Client: A tyrosine sits on a loop beside the target's strands, against my binder's first helix. The target is a DUF3617 family protein from the Telluria group: MKKNCKAKAFVVLAMFFANGLGHTQVSGKIGGTWEGFVGQKILRMDVVTLKPEDGYVAAEFAVAEPGCSGGIAGIGKVKGNSMVLTQYMANKDERSCMVTMQFDEKGETVKVSESSCSDFHGASCNFSGEMRRVRPN

My starting minibinder is: MEEAREIAEEMFPGNALTIIRAAIEAQKEYGISKEDVVKFIARFQKMDKKEAEELYDKMKGGMR

A model of the two together, with the target as the first chain:
């Protein structure tokens, strides 16, 4: 007695592999709008996926408060729950300003810090702070 | 709080081309295809695929 139905074993493997993807990178989870407040400072970021399987997103990030503002826009590189966002510069040979973002495991909150970004905001504010995902009404 | 959101939203309208240029420039280094960028433009700018491809072609040509 021969059974050609044993190909069903590969179907089980496919289901198993589909279940194993939940812990890779945050890049596929962070698309959308992010907003936070630190005192009078507002942090806002919009994220659109570009190639999330390789950890690439596009983002616009800004801060604003009375008398001070700043922002950067470019490609975010995601590794694990961390993203580095740099300002795009058309004819530059150096990218010194780096905004580092640490997402929680659920992709619901993010902590923001900066390195060498004084050219991209006013003297009295900075990019540091925390944001959370803006929910649709 | 509404005033704060309104200020932040007004700060974003000028960056769309910067973002699209960044995506195009990153293509070689990151292995990002024309199709990936065109689909991204269409989502980002809420335009159809043909319009997004035309924008891609104009911007790619202008970056030489």
């Amino acid at each position: 007695m021969k059974k050609n139905c044993k190909a069903k074993a590969f179907v089980v493997l496919a289901m198993f592999f589909a279940n194993g993807l939940g812990h890779t990178q945050v890049s596929g989870k962070i698309g959308g709008t992010w907003e936070g407040f630190v005192g009078q400072k507002i942090l806002r970021m919009d994220v659109v996926t570009l190639k999330p399987e390789d950890g690439y997103v596009a983002a616009e990030f800004a801060v604003a408060e009375p008398g001070c503002s700043g922002g950067i826009a470019g490609i975010g590189k995601v590794k694990g729950n961390s993203m580095v966002l740099t300002q795009y510069m058309a004819n530059k040979d150096e990218r010194s300003c780096m905004v580092t973002m640490q997402f929680d495991e659920k992709g619901e909150t993010v902590k923001v810090s900066e390195s060498s970004c004084s050219d991209f905001h006013g003297a009295s504010c900075n990019f540091s702070g925390e944001m959370r995902r803006v929910r649709p009404n | 709080m509404e005033e704060a959101r309104e200020i932040a939203e007004e700060m974003f309208p000028g960056n769309a081309l910067t973002i699209i240029r960044a995506a195009i420039e990153a293509q070689k280094e990151y292995g990002i295809s024309k199709e990936d960028v065109v689909k991204f433009i269409a989502r980002f700018q809420k335009m159809d695929k043909k319009e997004a491809e035309e924008l891609y072609d104009k911007m790619k040509g202008g970056m030489r």

Consultant: That is target Tyr88. Every structure and binding outcome here is computed, not measured. Your starting design is the first reference.

Client: Are N15A and I19E worth making in the binder?

Consultant: Probably not; predicted binding falls. Both original residues rest on target Glu60 and Ala73, and the mutant has no reliable pose. Placing glutamate near Glu60 may cause repulsion.

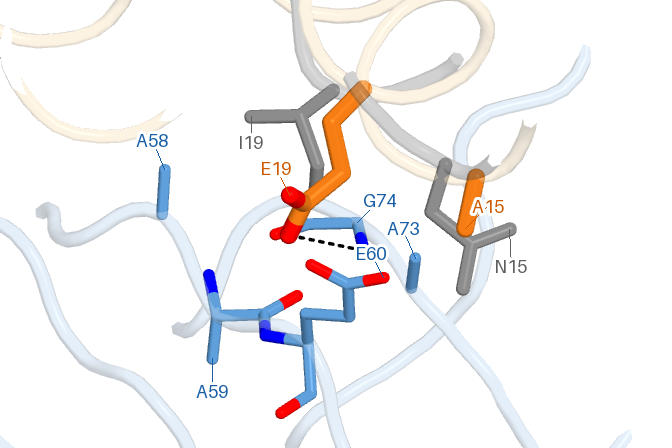
N15A and I19E near target Glu60, Ala73 and Gly74, with old side chains gray, new ones orange and target residues blue. Throughout, dashed lines are the polar contacts of just the one model drawn; a bond that most other predictions lack is treated as absent in the text.

Client: Do A4Y and F40M enhance binding?

Consultant: Yes, greatly in the prediction, making this the reference. Tyr4 only grazes target Ile42, while flexible Met40 keeps phenylalanine's contacts with target Val48 and Leu50 but loses Ala58. Binder Ile19 gains target Asp46 and Val48. Nothing here clearly explains so large a gain.

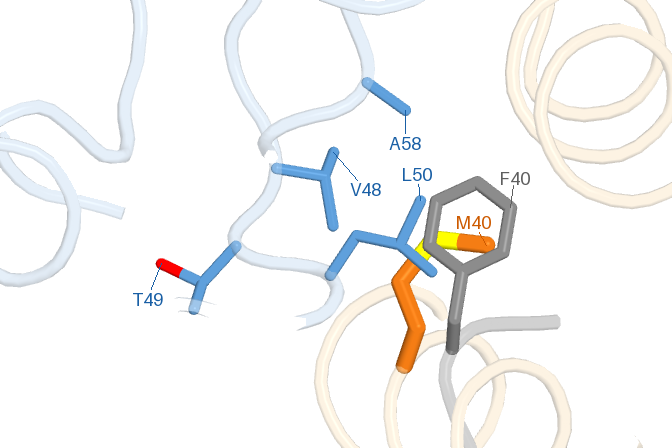
F40M beside target Val48, Leu50 and Ala58.

Client: Judge N15H with I32L: does binding drop?

Consultant: Yes, a drop is predicted. His15 hydrogen-bonds to target Glu60, which asparagine only brushed, and Leu32 keeps target Leu50 while trading Tyr56 for Lys51. Binder Ile19 loses its recent contacts, perhaps offsetting the new bond.

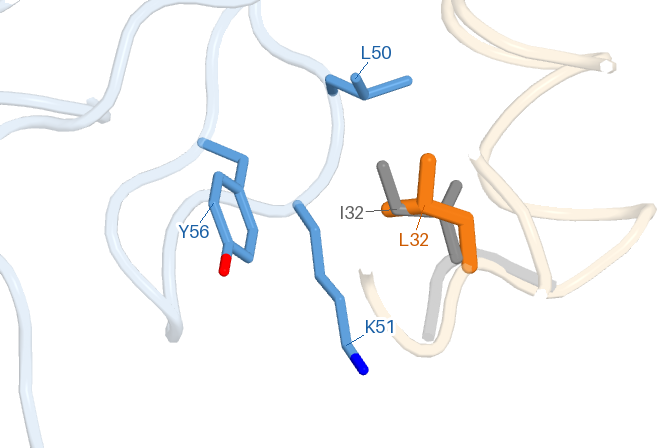
I32L beside target Leu50, Lys51 and Tyr56.

Client: Would E25D and Y30G pay off?

Consultant: Not for binding; little change is expected, so the reference stays. Asp25 still meets target Tyr88, but Gly30 gives up the ring's contacts with target Tyr56, Ile75 and Lys77. The pose shifts, bringing binder Thr18 and Arg21 onto Tyr88, which may compensate.

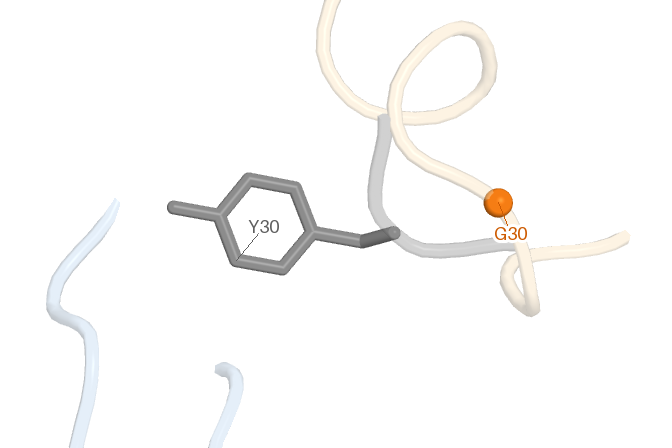
Y30G, with the old binder laid onto the new pose.

Client: Is binding enhanced by Y4L and Y30W?

Consultant: No, it is predicted to diminish sharply. Leu4 packs against target Phe37 and Ile42, while Trp30 keeps target Tyr56 and Lys77 but loses Ile75. Gly30 lost that contact too, so it hardly explains the fall.

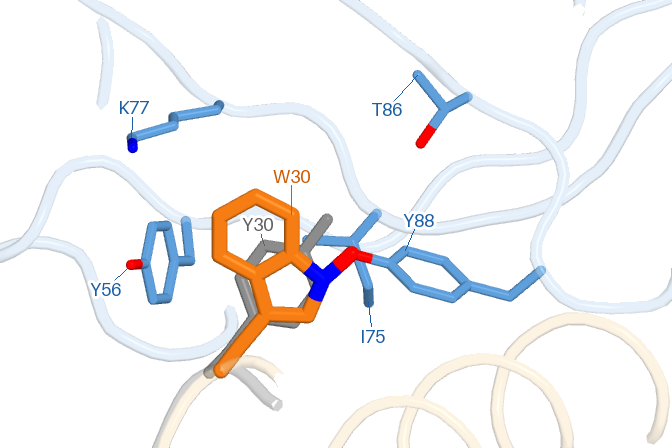
Y30W beside target Tyr56, Ile75 and Lys77.

Client: Does binding drop with A23K and A26Q?

Consultant: Yes, steeply in the model, with no dependable pose. The alanines sit against target Leu50 and Ile75, respectively. Long polar side chains probably crowd that hydrophobic surface.

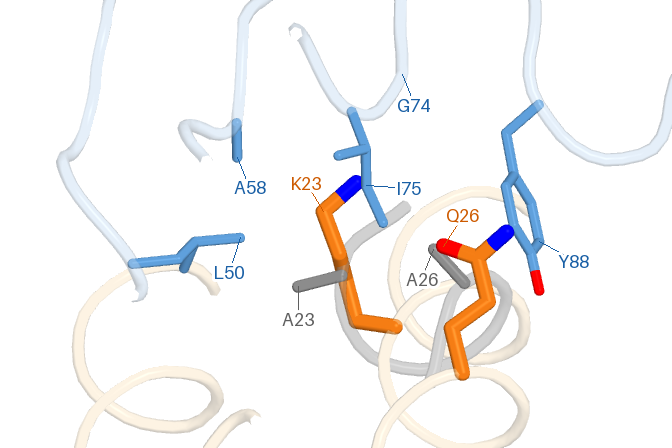
A23K and A26Q near target Leu50 and Ile75.

Client: I'm thinking about F12Y with R43M. Worth it?

Consultant: Probably not; predicted binding weakens. Tyr12 leaves phenylalanine's partners, target Ala62 and Val63, for Asp46. Met43 cannot replace arginine's hydrogen bond to the backbone of target Thr49. Either change could be responsible.

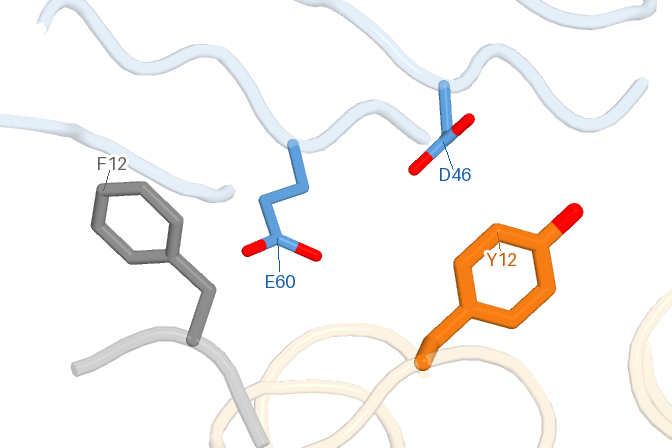
F12Y near target Asp46 and Glu60, with the old binder laid onto the new pose.

Client: Do I7M and I32K improve binding?

Consultant: No, a large loss is predicted, and the pose is uncertain. Ile7 has no lasting target contact, but Ile32 lies against target Leu50 and Tyr56, a greasy patch that probably suits lysine poorly.

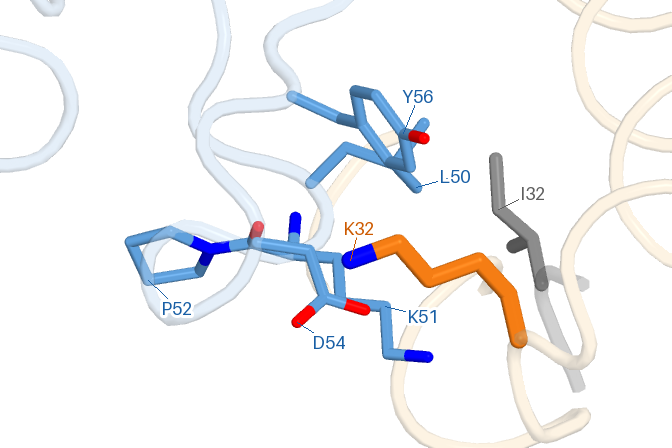
I32K near target Leu50, Lys51 and Tyr56, with the mutant laid onto the reference pose.

Client: Judge A23G with V37I: does binding fall?

Consultant: Yes, heavily in the prediction. Gly23 loses alanine's contact with target Leu50, Ile37 only skims it as valine did, and the pose moves. Glycine may both leave a gap and loosen the helix.

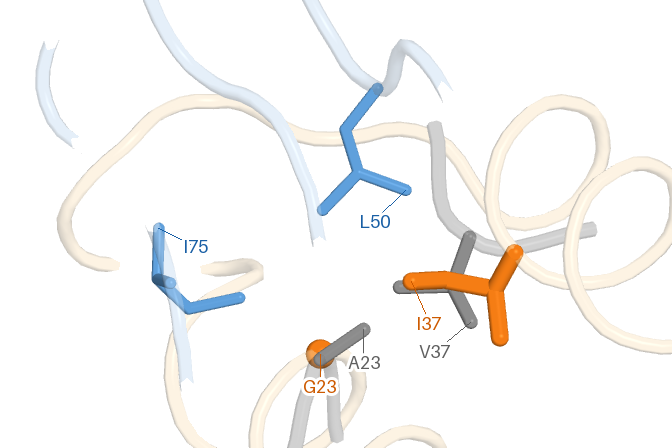
A23G and V37I near target Leu50 and Ile75.

Client: Are D36N and R43F worthwhile?

Consultant: Probably, yes. A gain is predicted, and this becomes the reference. Asn36 removes a negative charge near target Glu53 and hydrogen-bonds to target Leu50's backbone. Phe43 exchanges arginine's backbone bond for packing on target Asp46, Val48 and Asn137. Both plausibly help, though the pose also shifts.

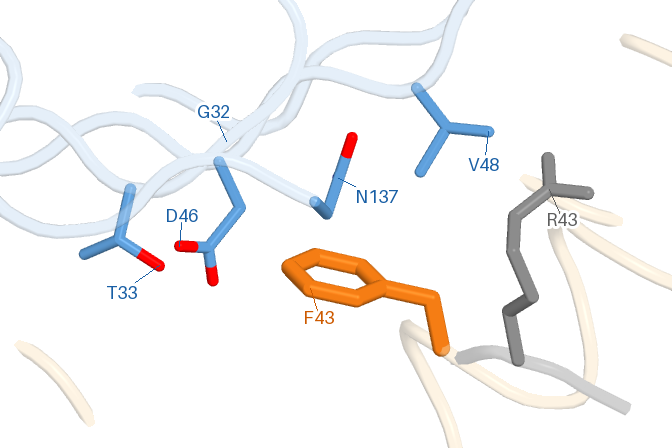
R43F near target Asp46, Val48 and Asn137, with the old binder laid onto the new pose.

Client: Do M11I and P13R strengthen binding?

Consultant: Yes, greatly by prediction, so both join the reference. Ile11 covers target Ala62 and Gly70, where methionine touched Ser69, and binder Tyr4 moves onto target Ala64 and Glu65. Position 13 makes no steady contact either way, but removing proline may regularize the helix. Their shares cannot be separated.

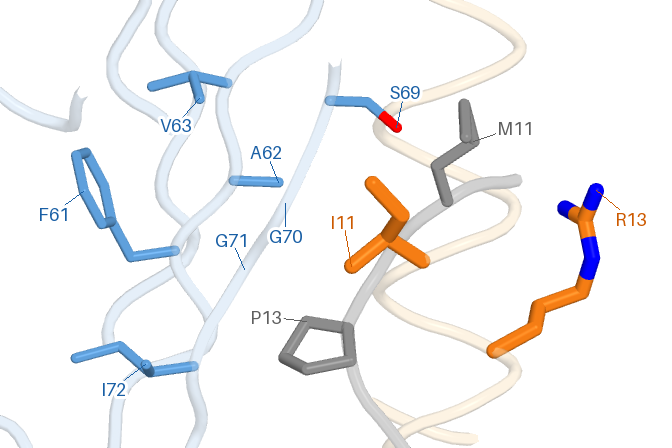
M11I and P13R, with target Ala62, Ser69 and Gly70.

Client: Does binding decline with F12Y and I32V?

Consultant: Yes, the model has it declining. Tyr12 keeps most of phenylalanine's packing and adds hydrogen bonds to the backbone of target Arg44 and Met45, while smaller Val32 still touches target Leu50. Both Tyr12 mutants lose ground, hinting that burying the hydroxyl is costly, though neither isolates it.

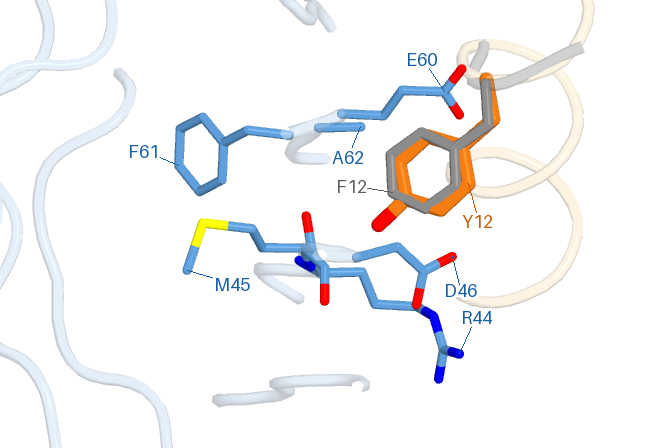
F12Y among target Arg44, Met45, Asp46 and Glu60.

Client: Should I make A22Y and F44H?

Consultant: Probably not; predicted binding plunges. Tyr22 extends alanine's contacts with target Ile75 and Tyr88 and hydrogen-bonds to Gln87, but binder Thr18, Arg21 and Glu25 lose interactions with Tyr88. His44 loses phenylalanine's packing on target Asp46, Ala58 and Ala59. Crowding and lost hydrophobic cover could both contribute.

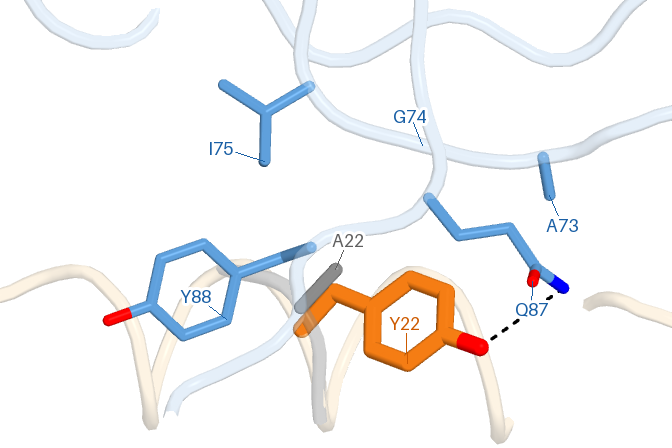
A22Y beside target Ile75, Gln87 and Tyr88.

Client: Is binding enhanced by R5S and Y30L?

Consultant: No, it is expected to weaken. Ser5 forfeits arginine's salt bridge with target Glu35, a plausible cost. Leu30 keeps target Tyr56 and gains Ile75, but loses a backbone hydrogen bond to Lys51.

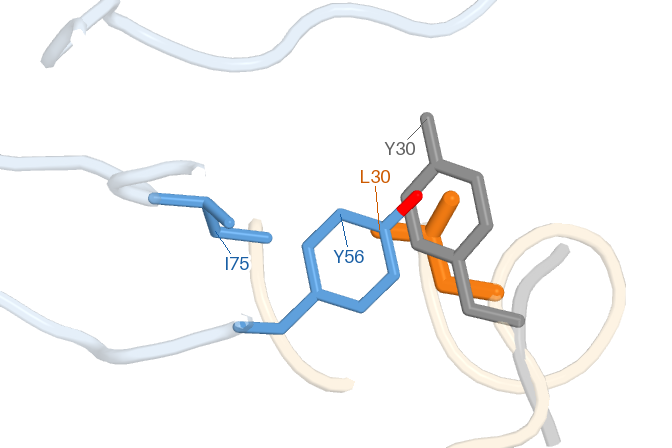
Y30L beside target Tyr56 and Ile75.

Client: Judge I7N with N36W: does binding drop?

Consultant: Yes, the prediction is lower. Polar Asn7 scarcely reaches target Ala64, which isoleucine now covers. Trp36 spreads over target Thr49, Leu50 and Pro52 but loses asparagine's backbone bond, which extra bulk may not repay.

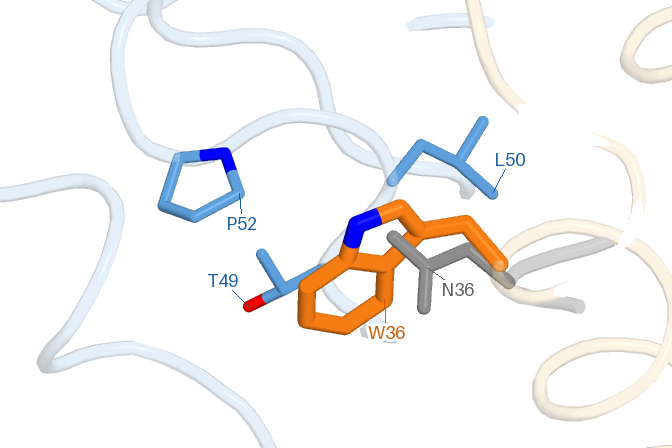
N36W beside target Thr49, Leu50 and Pro52.

Client: Are A22V and A23N worth trying?

Consultant: Probably not; a large fall is predicted. Val22 only brushes target Ile75 and Tyr88, where alanine packs, and Asn23 presses a polar group against Ile75. Binder Thr18 and Arg21 again leave Tyr88, suggesting that this helix face needs small residues to seat closely.

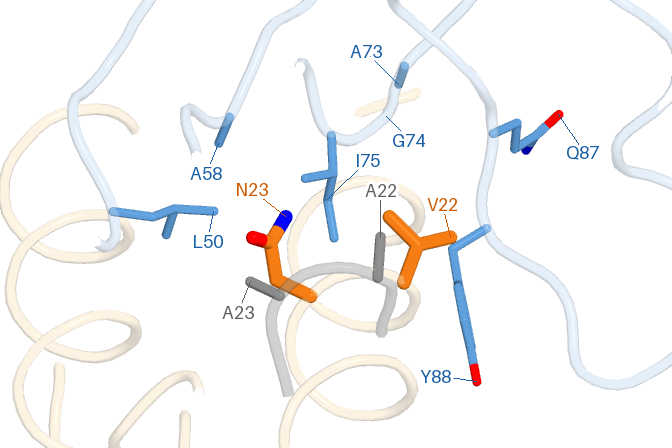
A22V and A23N near target Leu50, Ile75 and Tyr88.

Client: Which design is best overall?

Consultant: The one carrying A4Y, M11I, P13R, D36N, F40M and R43F, predicted to bind far better than the start, with a confidently modeled interface: MEEYREIAEEIFRGNALTIIRAAIEAQKEYGISKENVVKMIAFFQKMDKKEAEELYDKMKGGMR

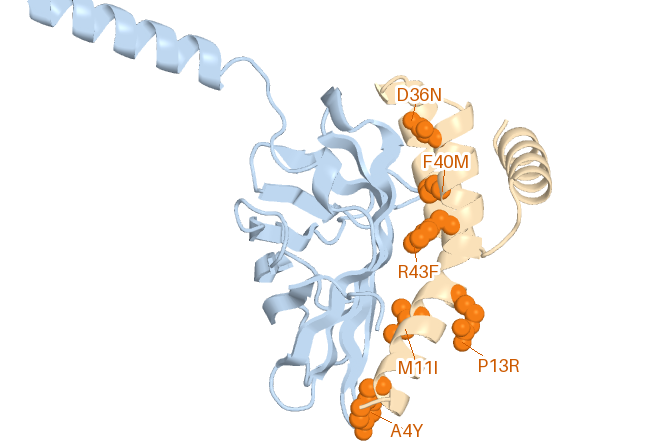
The final complex, with the target pale blue, the binder pale orange and side chains that differ from the start as orange spheres.

Client: So what does this target want from a binder?

Consultant: The predictions favor hydrophobic cover across its strands: binder Ile11, Phe12 and Ile19 along the stretch from target Glu60 to Gly74, and binder Ile32, Met40, Phe43 and Phe44 around target Val48, Leu50 and Ala58. Binder Tyr4 and Ile7 cover target Ala64. Alanines at binder positions 22, 23 and 26 appear to let the helix approach target Ile75 and Tyr88.

Polar contacts sit around the rim: binder Arg5 with target Glu35, binder Glu9 with target Arg44, binder Glu25 with target Tyr88 and Lys92, and binder Asn36 with target Leu50's backbone.

The predictions disfavor replacing those alanines, putting charge at binder positions 19 or 32, and placing polar rings at 12 or 44. Since every mutant pairs two substitutions, each single-position preference remains an inference.